# Fitting a minibinder to the aromatic and charged surface of DinB

This site on the damage-inducible protein DinB, from an Acidobacteriota bacterium, asks a binder to cover greasy side chains while satisfying the polar groups around them. The target's tryptophans and phenylalanines share the surface with helix-borne carboxylates and loops that expose their backbone. Burying those polar groups without partners can cost more than covering the rings repays.

Target sequence: MNNREYFLKRWDGEQRAFSEVLRAVPNDQLSYTPHERSTKAGDLAWQIALEQRLLIDLLDKQKMVWESLPRPESIDGIVAAYDEATNTLRDKLKHFDDSKWELPAKFMFGEHVAGESTVQDFAWGFLFDLVHHRGQLTAYLRPMGAKVPSIYGPSGDSGAGS

Starting binder, 70 residues: MSEMIERVLDLFRERRPEFADQFEQFLRDNDVPMDADEEVSEDAVQMMLYWGQRNGLRDEVQEIIDEVRS

Backbone model:
């Protein structure tokens, strides 16, 4: 199994947990934050969708040009954007030309180059950043009155099981 | 740092002092791009909005940018 195939396997294996965490966010809690200096739940959820979308550009163009988009007003809108990006990205990963997996790639603000690496390094780096943001959002769920889904093992909602 | 970006920082500092040092540090760490005419370039706009998005302040950053550019 080459690195692209392994990335697809590991990335795809994370998607159930992303879907469950995003869907667990109560629609009336998008402004929730545990602290005035902490990112709001809705903005964490939206960041996850935006980053998944950027991976499409990485594969298509070997460039990720940041574009700020307004956050949807509902969790359903955020989930719809995430699902669309995920389905598109899964198809592109399955058919991606392995000879391009180690090509140079850029992360950009307009024409300003903010980072340079390879397609491979950016793909893994963004998967790690996505999982990090999912972890942040997961920690918000119980304070928001939501159930915490099972991620890699039993959640806090399974505390009766030892 | 351009006069226009300093105006963005000054307004941001007035409205959100609790984030101001972090915002300024981000811009300095990324060598915020400058136009020859000392305008807030579109590159700088996207850089500032990126920081705003990651910190839950995207709309406020957009408002301040629009105010400075008006």

All structures and outcomes here came from prediction, and none was measured at the bench. Each mutant was made from the running best, initially the starting design, and replaced it only when predicted to improve on it.

## Q53K

Q53K made computed binding go down sharply. Binder Q53, on helix 3, had hydrogen-bonded to the backbone of target D43 and lain against target L50 and W66. The mutant could not be placed reliably, perhaps because lysine brought a charge into partly hydrophobic surroundings.

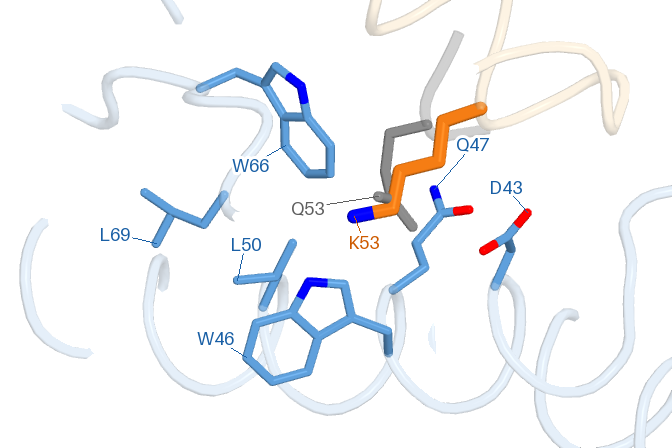
Q53K beside target D43, L50 and W66, with the old side chain gray, the new one orange and target residues blue. Each close-up shows one of several predicted models, with close polar atoms joined by dashes; a bond that most other predictions lack is treated as absent in the text.

## E18W, F19M, P33K and D43I

Together, E18W, F19M, P33K and D43I left computed binding about level. In the binder's loops, W18 traded a backbone hydrogen bond to target R37 for packing against E36 and R37, while M19 and K33 let go of target R37 and H112, respectively. On helix 3, I43 still touched target F109 and H112 but lacked the aspartate's bonds to the E111 and H112 backbone. Gains and losses may have cancelled.

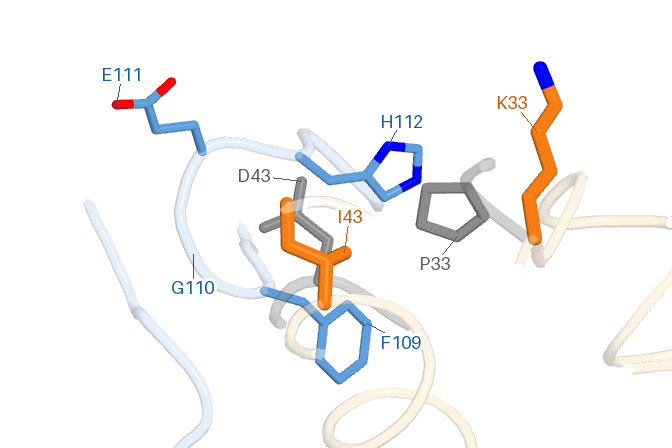
D43I and P33K near target F109, G110, E111 and H112.

## L49P and Y50K

The L49P, Y50K mutant was expected to be a much weaker binder, and no dependable complex emerged. Binder L49 had rested on target S68, and Y50 on W66, F107 and F109. Proline could have disrupted helix 3, and lysine removed a ring from an aromatic cluster; either might have sufficed.

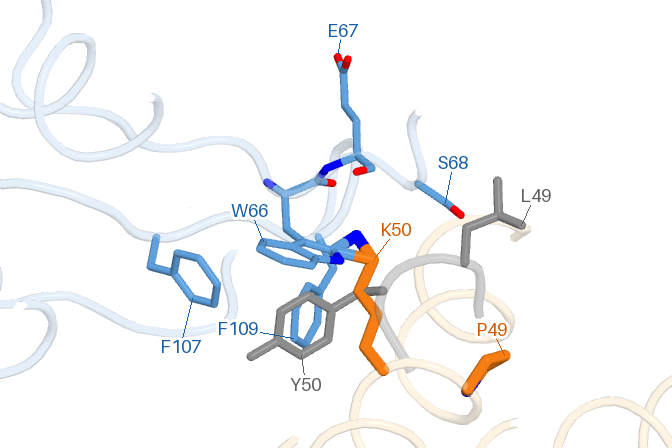
Y50K and L49P near target W66, S68, F107 and F109.

## Y50R

Y50R alone was expected to hurt badly, leaving the binder's position uncertain. Arginine can stack on aromatic rings, but target W66, F107 and F109 apparently favored the broad, neutral tyrosine.

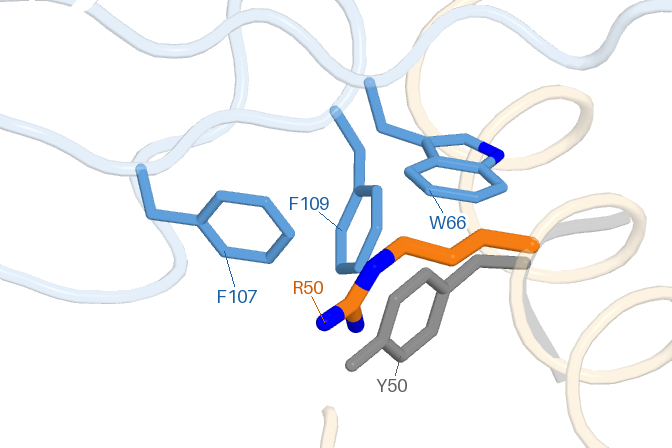
Y50R laid onto the earlier design's pose, with target W66, F107 and F109.

## D10R and N55Y

With D10R and N55Y, computed binding went up greatly, and this mutant became the running best. Binder position 10, on helix 1, had no persistent target contact before or after, and position 55, on helix 3, only grazed target T39 either way. The change appeared in a binder loop, where R16 and P17 took over target R37 from E18 and F19, with R16 bonding to its backbone. The effect was presumably indirect and could not be assigned to either substitution.

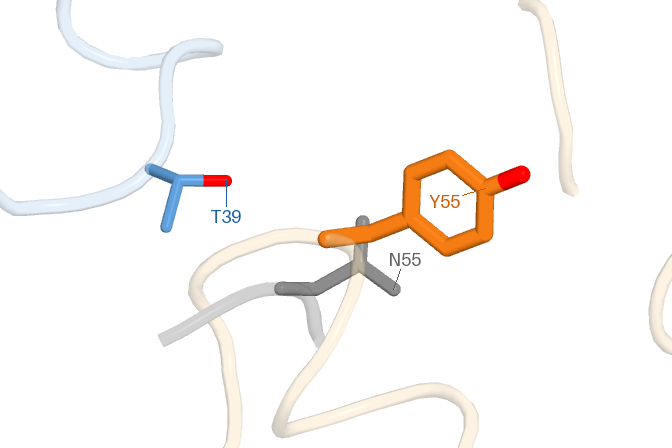
N55Y beside target T39.

## R16G and Q46D

Computed binding went down steeply with R16G and Q46D. Glycine gave up the binder loop's hold on target R37, and P17 lost contact too. On helix 3, D46 kept the glutamine's bond to the target S68 backbone but left F109 for E67, a like charge. Binder N30 and Q53 also lost hydrogen bonds, so the damage was spread out.

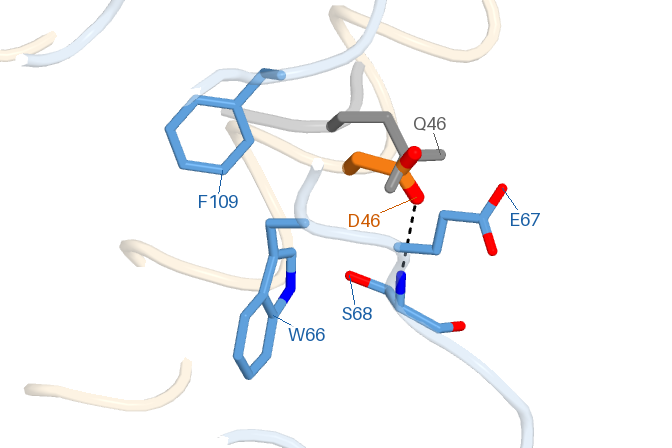
Q46D among target W66, E67, S68 and F109.

## D43E

D43E was expected to help and was carried forward. Binder E43 still lay against target F109, G110 and H112, but without the aspartate's backbone hydrogen bonds. Its extra methylene may have fitted better, although the contacts did not explain the gain.

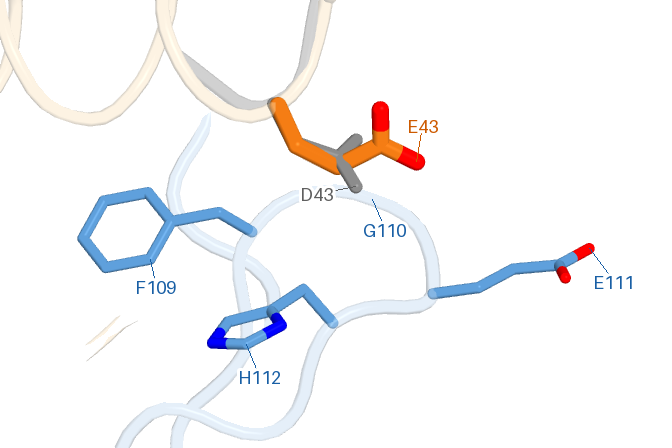
D43E beside target F109, G110, E111 and H112.

## E43H and M47W

E43H with M47W gave what was expected to be a far weaker binder, with no settled placement. Both helix 3 residues had touched target F109 and H112. Replacing flexible chains with rigid rings may have crowded that shared surface.

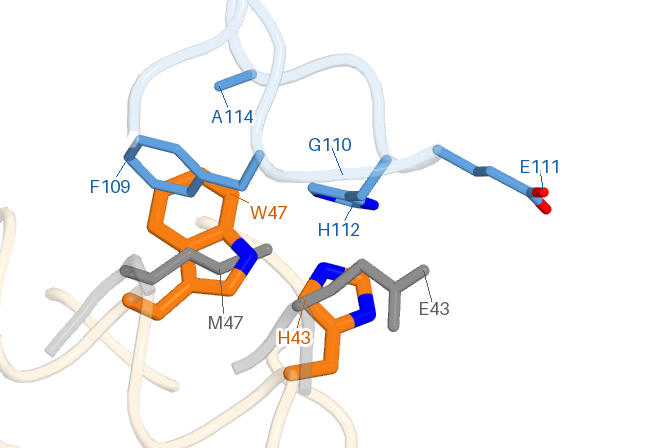
E43H and M47W near target F109, H112 and A114.

## N30H and D31N

N30H and D31N sent computed binding down. On binder helix 2, H30 kept a hydrogen bond to target H112 and reached A114, but lost the asparagine's main-chain bond. In the adjoining loop, N31 merely brushed H112 where aspartate had packed, and binder R16 lost its bond to the target S38 backbone. These small losses may have added up.

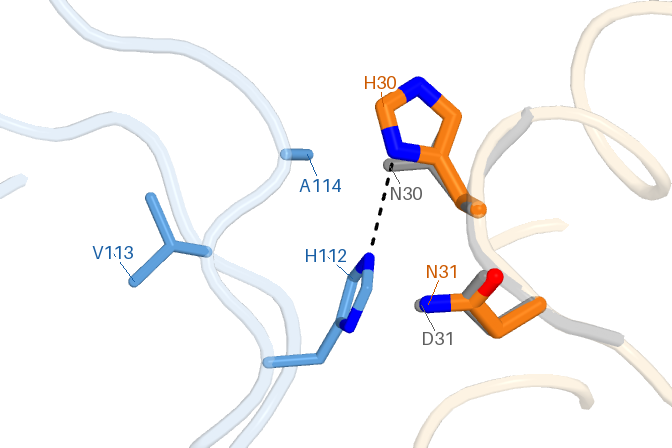
N30H and D31N beside target H112, V113 and A114.

## R16I, E43D, R54Y and R58Q

The combination R16I, E43D, R54Y and R58Q was expected to hurt severely, and its docking was unresolved. Binder R16 had bonded to the backbone of target E36, R37 and S38; R54, on helix 3, had formed salt bridges with target E51 and D129; and R58, on helix 4, had bonded to target S68. Losing these arginines probably mattered more than restoring the original aspartate.

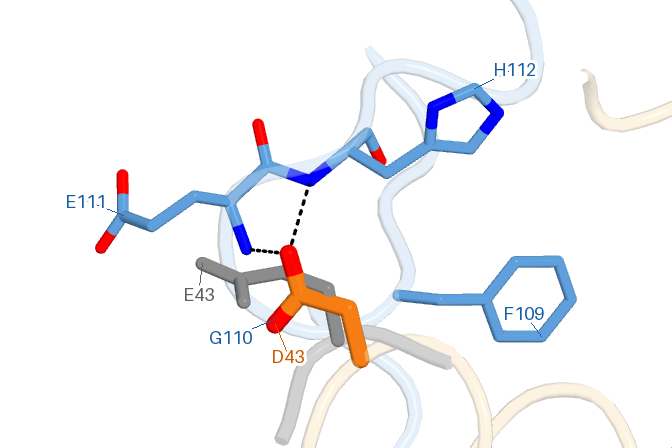
E43D near target F109, G110, E111 and H112.

## E43R and R58F

For E43R and R58F, computed binding went far down, with no trustworthy arrangement. Arginine reversed the binder's charge beside target F109 and H112, while phenylalanine could not supply the side-chain bond to target S68. The pair left the blame undivided.

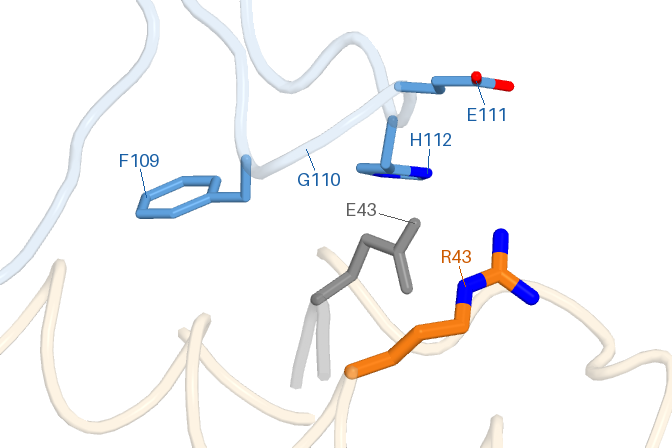
E43R laid onto the earlier design's pose, with target F109, G110, E111 and H112.

## F26I and E43L

F26I plus E43L was expected to make a much weaker binder, and the prediction found no firm fit. Binder F26 on helix 2 and E43 on helix 3 had both met target F109. Branched aliphatic chains kept the area greasy but may have had the wrong shape.

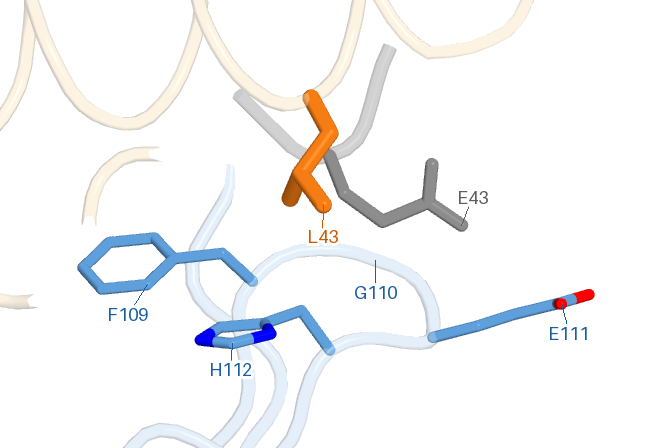
E43L beside target F109, G110, E111 and H112.

## N30Q, D31G, M34F and V45A

N30Q, D31G, M34F and V45A were together expected to make a stronger binder, which became the running best. Binder Q30 kept a hydrogen bond to target H112 and shifted its packing to A114, while G31 left H112. Positions 34 and 45 had no lasting target contact before or after, and binder R58 gained packing against target P70. No substitution could be credited alone, and since H30 had also reached A114, that contact was an incomplete explanation.

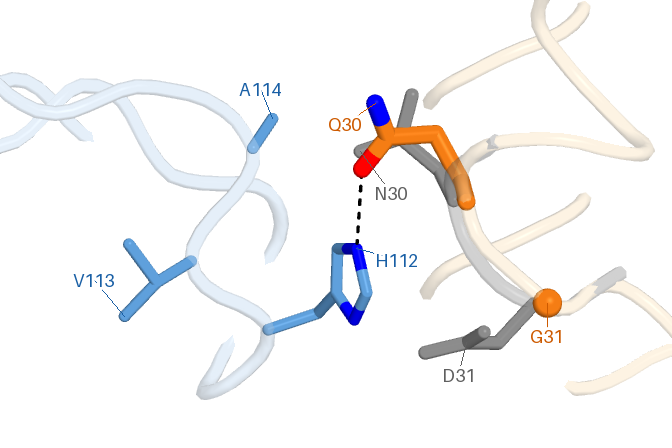
N30Q and D31G near target H112, V113 and A114.

## E18D, E43L, L49H and R54E

E18D, E43L, L49H and R54E drove computed binding sharply down, leaving no credible complex. Binder E18 had hardly met target R37, but E43 had covered F109 and H112, and L49 had covered W66 and S68. The likeliest problem was R54E, which put an acid where target E51 and D129 had paired with a cation.

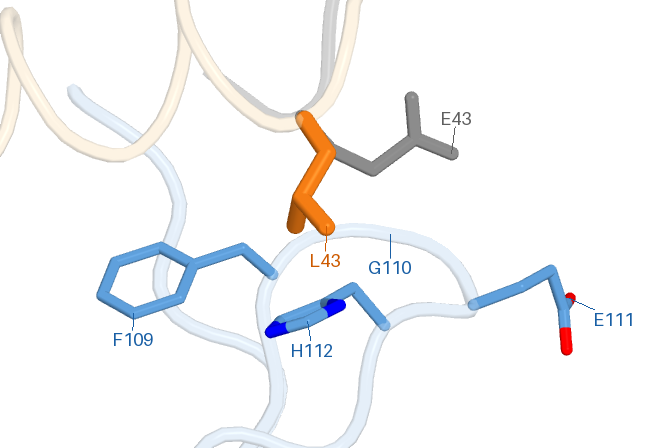
E43L laid onto the earlier design's pose, with target F109, G110, E111 and H112.

## R15Y, Q30Y, E43L and Q53L

A large drop in computed binding followed R15Y, Q30Y, E43L and Q53L, and the placement was indeterminate. Binder R15, on helix 1, had only skimmed target E36 and R37, whereas Q30 had bonded to target H112 and Q53 to target Q47. Leucine at 53 might cover target L50 and W66 but could not make that bond, one possible cause among several.

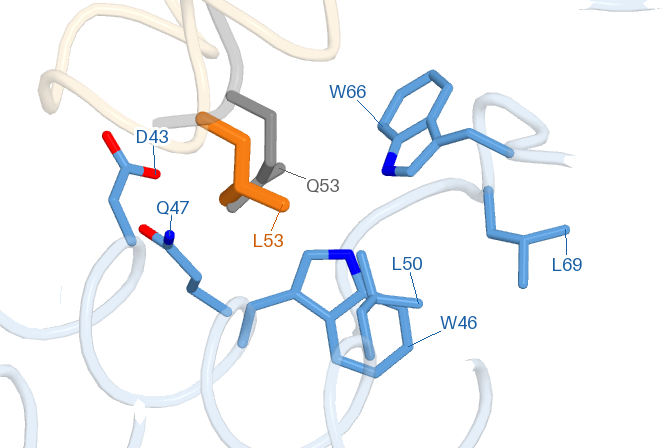
Q53L among target D43, W46, Q47, L50 and W66.

## R15E, F26Y, E43D and Y50L

The set R15E, F26Y, E43D and Y50L was expected to hurt greatly and yielded no convincing orientation. Binder residues 26, 43 and 50 had all touched target F109, so its covering changed from several sides. Leucine at 50 again removed the ring, although the other substitutions obscured its share.

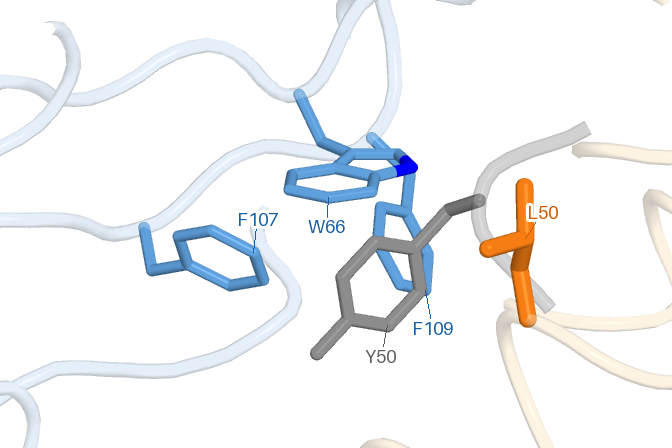
Y50L facing target W66, F107 and F109.

## L49F and Y55L

With L49F and Y55L, the mutant was expected to be a far weaker binder. Binder F49 kept target S68 but lost W66, while L55 grazed target T39 as tyrosine had. Binder R16 lost its bonds to the target R37 and S38 backbone, and E18 and F19 returned to R37. This reversed the shift seen with D10R and N55Y, hinting that Y55 supported the loop arrangement.

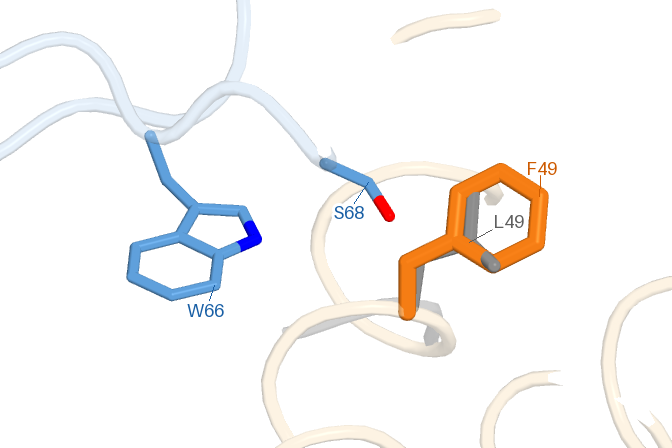
L49F beside target W66 and S68.

## Q46A

Q46A made computed binding go down. Alanine still touched target F109 but could not hydrogen-bond to the S68 backbone. The glutamine's value probably lay in doing both.

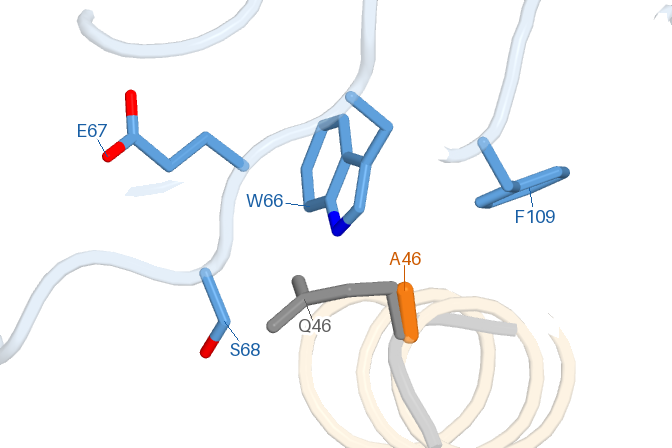
Q46A near target W66, E67, S68 and F109.

## R16A, E18Q, Q46I and L49Q

R16A, E18Q, Q46I and L49Q were expected to hurt heavily, and no binding mode was well supported. Binder positions 16 and 46 lost the side chains that had bonded to target backbone, and position 49 turned polar beside target W66. E18, at the fringe of target R37, probably mattered least.

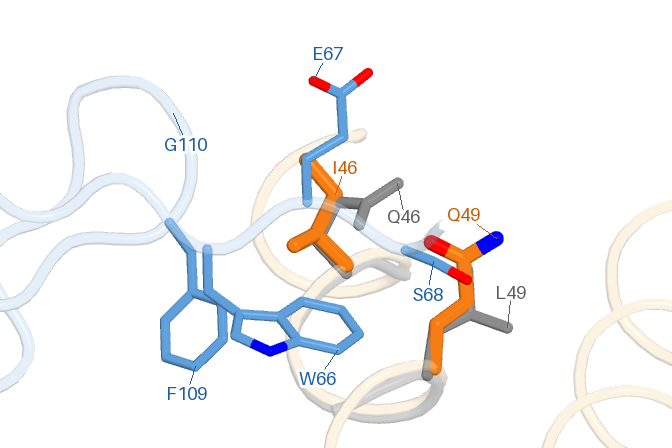
Q46I and L49Q laid onto the earlier design's pose, with target W66, E67, S68 and F109.

## The final design

The overall best carried D10R, N30Q, D31G, M34F, D43E, V45A and N55Y. It was expected to be a much stronger binder than the starting design, and its interface was predicted with confidence.

Final sequence: MSEMIERVLRLFRERRPEFADQFEQFLRDQGVPFDADEEVSEEAAQMMLYWGQRYGLRDEVQEIIDEVRS

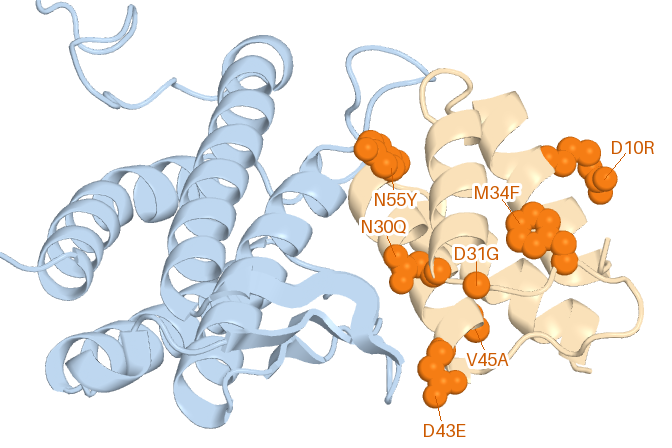
The final complex, with the target pale blue, the binder pale orange and side chains that differ from the start as orange spheres.

## What this target wants

The predictions favored an interface carried by binder helix 3, with an aromatic Y50 against target W66, F107 and F109, flanked by hydrophobic F26, M47 and L49. They favored neutral amides that both packed and hydrogen-bonded: binder Q46 to the target S68 backbone and Q53 to target Q47. Glutamate was preferred over aspartate at binder position 43. Single substitutions supported these four choices, at 43, 46, 50 and 53, while the rest relied on combined changes and modelled contacts.

Around that core, the favored design placed binder R54 at target E51 and D129, R16 along the E36 to S38 backbone, R58 at S68 and P70, and Q30 at H112 and A114. It also kept R10 and Y55, despite their little or no direct contact. The predictions argued against positive charge at binder positions 50 and 53 and against trimming Q46. More tentatively, they disfavored proline in helix 3, bulky rings at 43, 47 or 49, and removing the interface arginines.